Engineer: The target is NADH dehydrogenase subunit E from Alphaproteobacteria, possibly one domain of it: MRVILSFVLSLGLGASGGVASASAGSLAQEADINQGLFYMAVADEIRKRCGDISPRVFTALAYMRALKDEAQSRGYTEDEIEAYISDKDEKRKIRGRSDDYIRSQGAMPNDEPSLCDLGRAEIAKQSPIGKFLKAK

The starting binder is a nanobody: QVQLVESGGGLVQPGGSLRLSCAASGFTDSNDFMTWVRQAPGKGPEWIAVIDSDGRQYRTDSTKGRFTISRDNAKNTLYLQMTSLKPEDTALYYCAKTENLLLEFEYRGPGTQVTVSS

Structure prediction before any mutation:
């Protein structure tokens, strides 16, 4: 849940008409939300394969809550968000994107030595992926 | 195939304690997270406790340390020890297995009802 200090600009300026149809899109087209899911998916692949790296579960919980809050602010219902995250086809797309990223960094999916190297690099540079990970 | 069956729910007075159990079978991967989730009527699901394959516990702040997750690997059973129960803890409690950091539920049980009422 995010509370933003927008209280100072509460004047209902009469910009009538231009209804923001933020809720008309699909979750699959919300690029920034899917980018967040992608970061978590890469971190998850690393922690699964690399025994020397563990997940930061509280960080992941807080991040997922923030992504869901943002989706809700755009007009998606809790049921729509849960259906999207659990959808097998959408999960497969995110996994494919995660595998592509891993290869782009000179690592191989399902290969522990290269995924450990990638995980350590992401942690060291404090990347959006590395923030979900810690060295054991 | 994974199956999860919860037990130990019931009616309890405020301030009381309960221990929920989740009997698990058919596990094929030991690197997963096991979770306790609750859902009150008209509300979305809330995960309240997570235990990883190394036994490390992660708990939501909303229970303020009153709930403890544990696992007995010899019995393949997950536990939720609940103390100082309050009416707002009334919910369907279920265990779930998730295999990834996105913490979506791959498998879940049917749940056990906990009702806290005077």
């Amino acid at each position: 849940m995010r509370v933003i200090l927008s209280f100072v600009l509460s004047l209902g300026l009469g910009a009538s008409g231009g209804v923001a149809s933020a809720s008309a899109g699909s979750l699959a087209q919300e690029a920034d939300i899917n980018q967040g899911l992608f970061y978590m998916a890469v971190a998850d692949e690393i922690r699964k394969r690399c025994g020397d790296i563990s997940p930061r579960v509280f960080t992941a919980l807080a991040y997922m809550r923030a992504l869901k809050d943002e989706a809700q602010s755009r007009g998606y219902t809790e049921d729509e968000i849960e259906a999207y995250i659990s959808d097998k086809d959408e999960k497969r797309k995110i996994r494919g994107r995660s595998d592509d990223y891993i290869r782009s960094q000179g690592a191989m999916p399902n290969d522990e030595p290269s995924l450990c190297d990638l995980g350590r690099a992401e942690i060291a540079k404090q990347s959006p992926i590395g923030k979900f990970l810690k060295a054991k | 195939q994974v199956q999860l069956v919860e037990s130990g729910g019931g009616l309890v007075q405020p301030g009381g304690s309960l221990r929920l159990s989740c009997a698990a079978s058919g596990f094929t991967d030991s690197n997963d997270f096991m979770t306790w989730v609750r859902q009150a009527p008209g509300k979305g699901p809330e995960w309240i406790a997570v235990i990883d394959s190394d036994g490390r516990q992660y708990r939501t702040d909303s229970t303020k340390g009153r709930f403890t997750i544990s696992r007995d690997n010899a019995k393949n059973t997950l536990y939720l020890q609940m103390t100082s129960l309050k009416p707002e803890d009334t919910a369907l409690y279920y265990c779930a297995k998730t295999e990834n950091l996105l913490l979506e539920f791959e498998y879940r049980g049917p749940g056990t009802q906990v009702t806290v009422s005077s």

How does it sit?

Analyst: Mostly against target helices, through CDR3. Numbering each chain sequentially, binder Leu101, Leu102 and Leu103 cover a largely hydrophobic surface including target Met40, Ala60 and Leu61. Binder Asn31 and Glu99 make backbone hydrogen bonds with target Arg47, and binder Glu104 pairs with target Lys91. All structures and outcomes here are computed predictions, untested by experiment.

Engineer: Rate the first change, Leu101→Val, as positive, negative or null for affinity.

Analyst: Negative, the predictions say. Leucine nestles against target Ala43, Asp44, Pro55 and Ala60. The shorter valine may not fill that space, though the variant cannot be placed reliably. Leucine stays.

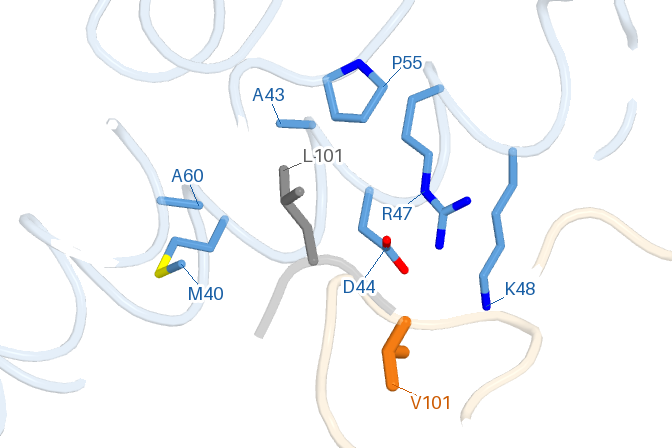
Leu101→Val laid onto the earlier pose, old side chain gray and new orange, with target residues including Ala43, Asp44 and Pro55 in blue. These views use one predicted model apiece and draw its polar contacts as dashes; a bond that most other predictions lack is treated as absent in the text.

Engineer: Could Ser53→Pro/Leu102→Phe give a tighter hold?

Analyst: Yes, a tighter predicted hold, making this the working design. Leu102 touches target Leu37 and Met40, while the larger phenylalanine meets Met40, Ala41 and Met64; flexible methionines suit aromatic rings. In CDR2, proline grazes target Arg47, where serine had no lasting contact. Neither change can be credited alone.

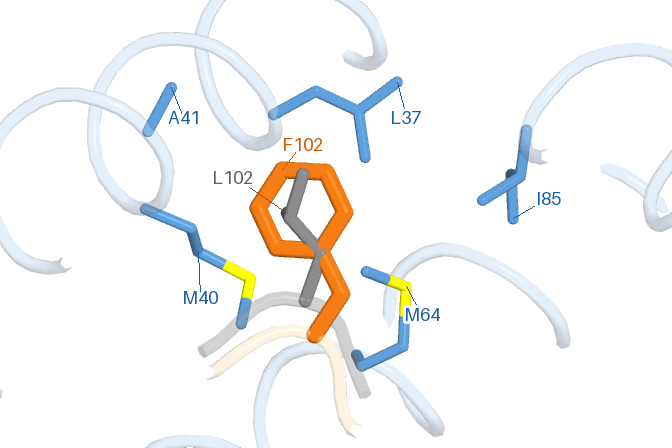
Leu102→Phe with target Leu37, Met40, Ala41 and Met64.

Engineer: Is Asn100→Tyr harmful or helpful to the complex?

Analyst: Harmful, as modelled, so it is dropped. This CDR3 asparagine only brushes target Asp44 and Arg47. Tyrosine leaves the binder's placement uncertain, perhaps because the ring is too bulky.

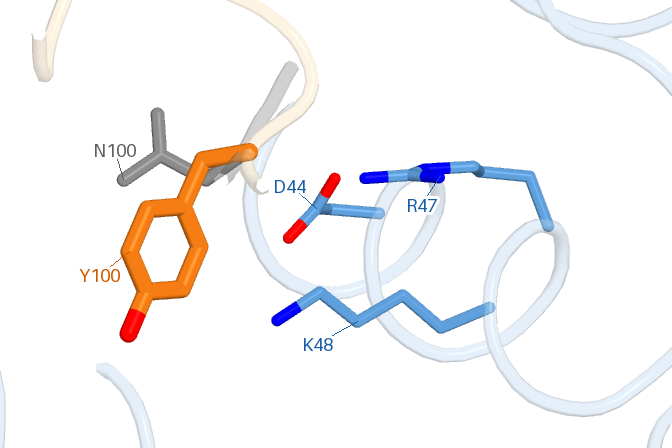
Asn100→Tyr with target Asp44, Arg47 and Lys48.

Engineer: How does Asn100→Asp rate for affinity?

Analyst: Positive in the prediction, and it is kept. Aspartate forms a salt bridge with target Lys91, and binder Glu99 gains one too. That attraction apparently outweighs the nearby negative charge of target Asp44.

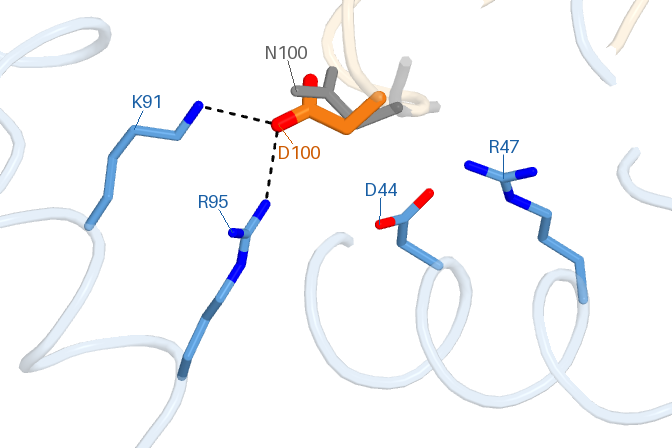
Asn100→Asp with target Asp44, Arg47 and Lys91.

Engineer: Could Glu106→Gln tighten the hold?

Analyst: No, a looser hold is expected, so glutamate stays. Neither residue keeps a target contact from this CDR3 position, but binder Glu99 loses its bridge to target Lys91, suggesting an indirect effect.

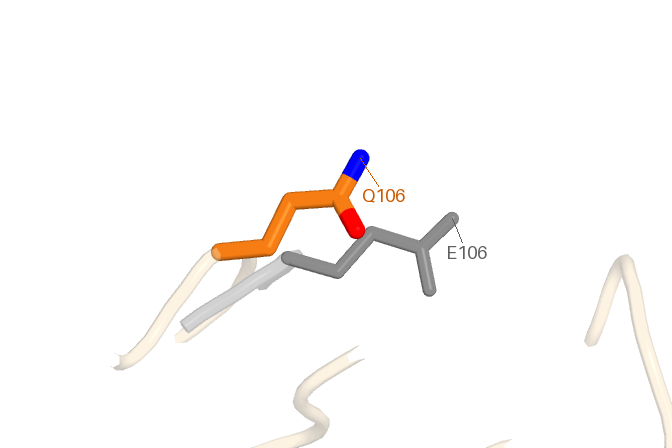
Glu106→Gln, the old binder laid onto the new pose, with no target residue near enough to draw.

Engineer: Does Phe33→Tyr harm or help?

Analyst: It greatly harms the predicted complex and is discarded. This CDR1 phenylalanine rests against target Arg47. The added hydroxyl may not fit, but there is no dependable arrangement to confirm that.

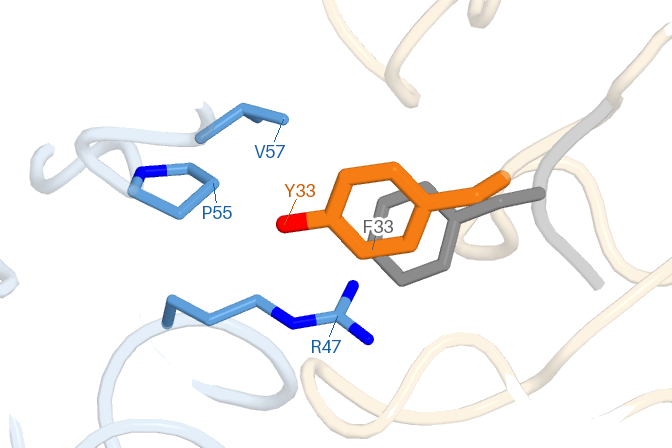
Phe33→Tyr with target Arg47, Pro55 and Val57.

Engineer: Rate Phe102→Asn for affinity.

Analyst: Strongly negative, as computed. Phenylalanine lies against target Met40, Ala41, Met64 and Ile85 in the working design; asparagine retains only Met64, and binder Glu99 loses its salt bridge. A small polar group seems ill suited to this greasy patch, so the ring stays.

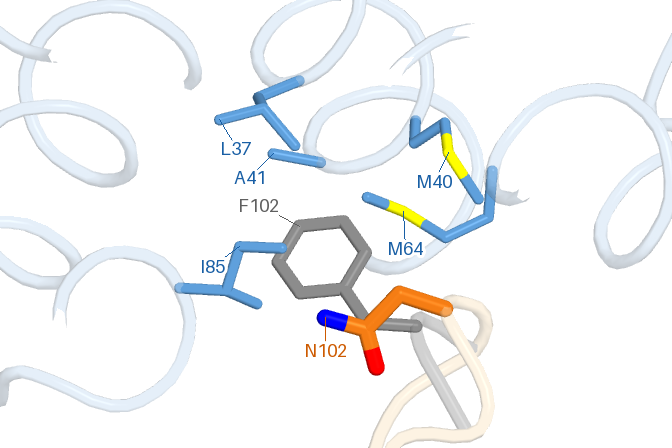
Phe102→Asn with target Met40, Ala41, Met64 and Ile85.

Engineer: Could Val50→Ile/Tyr58→Val/Asp100→Tyr/Leu103→Trp strengthen the hold?

Analyst: No, the predicted hold is far looser, and none is kept. Beforehand, CDR2's Val50 and Tyr58 touch target Val57, binder Asp100 pairs with target Lys91, and binder Leu103 meets target Leu61. The variant has no trustworthy placement. Removing the charge may contribute, but the blame cannot be divided.

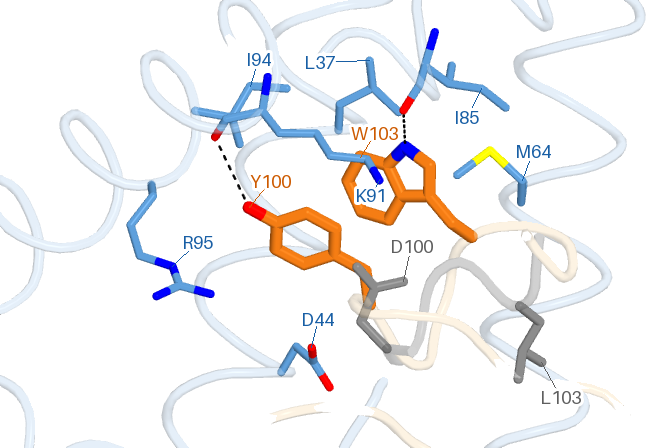
Asp100→Tyr/Leu103→Trp with target residues including Asp44, Met64 and Lys91.

Engineer: Is Tyr58→Phe harmful or helpful?

Analyst: Very harmful in the prediction, so tyrosine stays. The ring's contacts shift from target Pro55 and Val57 to target Val57 and Phe58. The hydroxyl may help position it, though this modest shift hardly explains so large a loss.

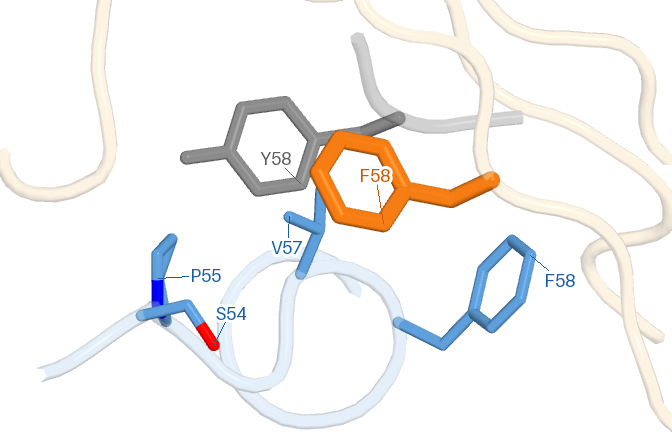
Binder Tyr58→Phe with target Ser54, Pro55, Val57 and Phe58.

Engineer: Is Glu104→Ser positive, negative or null for affinity?

Analyst: Strongly positive, as modelled, and it joins the working design. Glutamate at this stage bridges to target Lys68 but sits near negative Glu82. Serine hydrogen-bonds to that Glu82 and keeps contact with target Ile85, plausibly replacing repulsion with a polar match. Elsewhere, binder Phe102 reaches target Leu37, and binder Arg56 and Asp100 no longer sit near like charges.

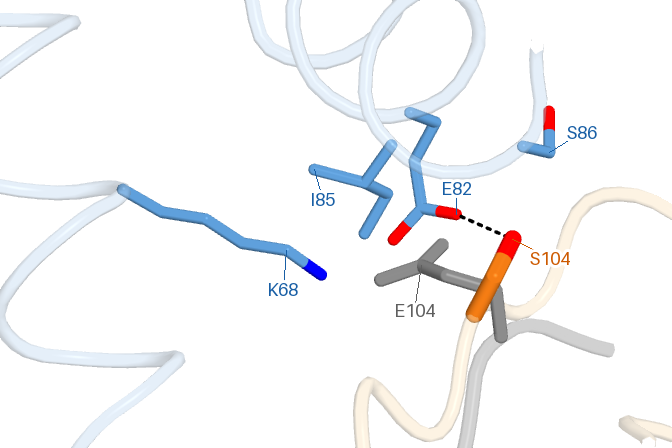
Glu104→Ser with target Lys68, Glu82 and Ile85.

Engineer: Could Asp100→Asn give a tighter hold now?

Analyst: No, a much looser one is predicted, so aspartate remains. Asparagine merely skims target Asp44 and Arg47, and binder positions 99 and 100 both lose their bridges to target Lys91. Negative charge again appears to matter here.

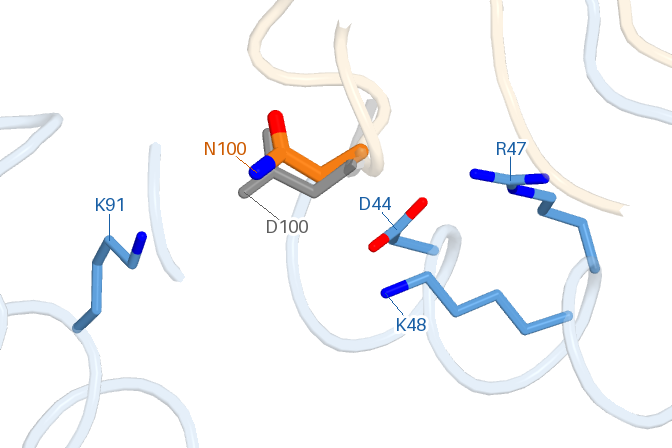
Asp100→Asn with target Asp44, Arg47 and Lys91.

Engineer: Does Asp54→Tyr/Phe105→Leu harm or help the complex?

Analyst: It harms the modelled complex and is set aside. CDR2's Asp54 has a salt bridge with target Lys136, whereas tyrosine finds no regular partner. In CDR3, leucine preserves phenylalanine's packing and backbone hydrogen bond with target Glu82. The lost bridge may be responsible, but the changes are not separated.

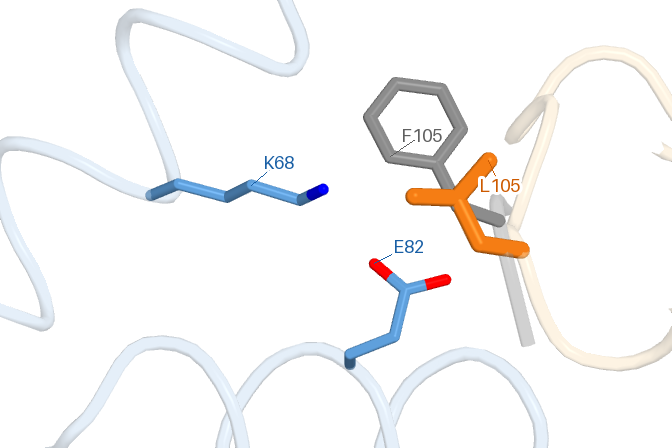
Phe105→Leu with target Lys68 and Glu82.

Engineer: Rate Val50→Met/Arg56→Lys/Leu101→Lys/Glu106→Met for affinity.

Analyst: Strongly negative by prediction; the working design stands. Binder Val50, Arg56 and Glu106 lie by target Val57, Ser54 and Ser86 respectively, and binder Leu101 sits against target Asp44, Pro55 and Ala60. Burying lysine there could be costly, but the variant's position is unresolved and any of the changes might contribute.

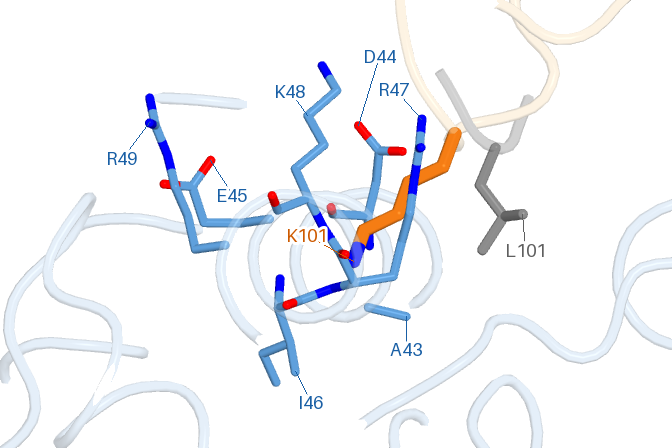
Leu101→Lys laid onto the earlier pose, with target residues including Ala43, Asp44 and Arg47.

Engineer: Could Phe33→Ala/Arg59→Lys/Glu99→Phe/Leu103→Asp tighten the hold?

Analyst: No, the expected hold is far looser, and all are dropped. Binder Arg59 only grazes target Phe58, but the other changes remove a ring from target Arg47 and Pro55, take away a charged partner of Lys91, and put an acid where leucine meets Leu61. Each could hurt, though no reliable placement emerges.

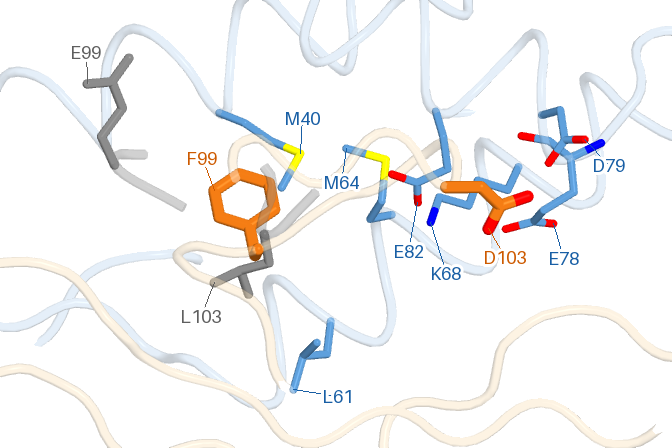
Glu99→Phe/Leu103→Asp laid onto the earlier pose, with target residues including Leu61, Met64 and Lys68.

Engineer: Is Asn31→Gly/Asp54→Tyr/Leu103→Phe/Phe105→Leu harmful or helpful?

Analyst: Helpful, as predicted, and all are kept. Binder Gly31 and Leu105 retain the backbone hydrogen bonds to target Arg47 and Glu82. Binder Phe103 extends from target Leu61 to Val57. Binder Tyr54 gives up the bridge to target Lys136, but hydrogen-bonds to the target backbone at Lys48 and rests on Gly51, whose backbone also bonds to binder Arg56. Since Asp54→Tyr/Phe105→Leu alone fares worse, one or both added changes seem to tip the balance.

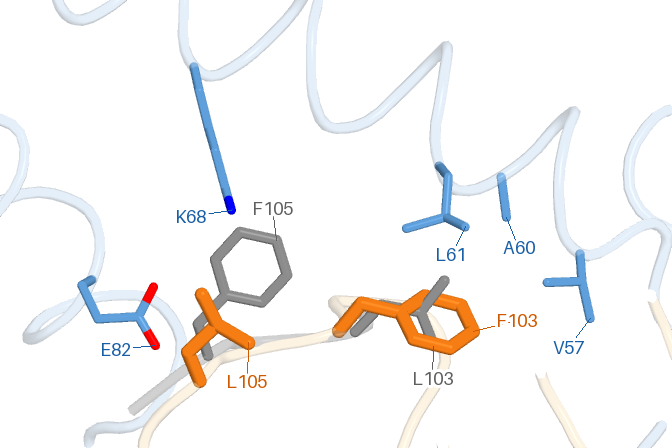
Leu103→Phe/Phe105→Leu with target Val57, Leu61 and Glu82.

Engineer: Which design is best overall?

Analyst: That one, predicted to be far better than the start, with a confidently modelled interface: QVQLVESGGGLVQPGGSLRLSCAASGFTDSGDFMTWVRQAPGKGPEWIAVIDPYGRQYRTDSTKGRFTISRDNAKNTLYLQMTSLKPEDTALYYCAKTEDLFFSLEYRGPGTQVTVSS

It carries Asn31→Gly/Ser53→Pro/Asp54→Tyr/Asn100→Asp/Leu102→Phe/Leu103→Phe/Glu104→Ser/Phe105→Leu.

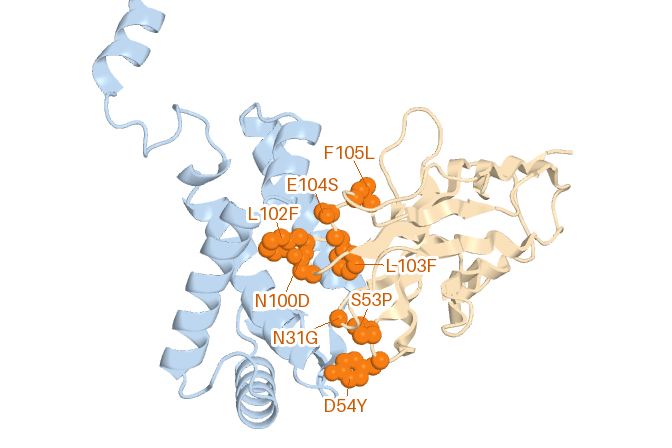
The final complex, target pale blue and binder pale orange, with side chains that differ from the start as orange spheres.

Engineer: What does this target want from a binder?

Analyst: The predictions favor a hydrophobic stretch in CDR3: leucine at 101 against target Pro55 and Ala60, phenylalanine at 102 among target Met40, Met64 and Ile85, and leucine or phenylalanine at 103 on target Leu61. Around it, they favor acids at binder 99 and 100 for target Lys91, and a small, neutral, polar residue at binder 104 near target Glu82. Binder Phe33 and Tyr58 supply rings around target Pro55, and the two ring types are not interchangeable at either position.

In the binder, the predictions argue against shortening Leu101, making 102 small and polar, removing the charge at 100, swapping Glu106 for glutamine, or keeping glutamate at 104, where even a salt bridge seems not to pay for a neighbouring like charge.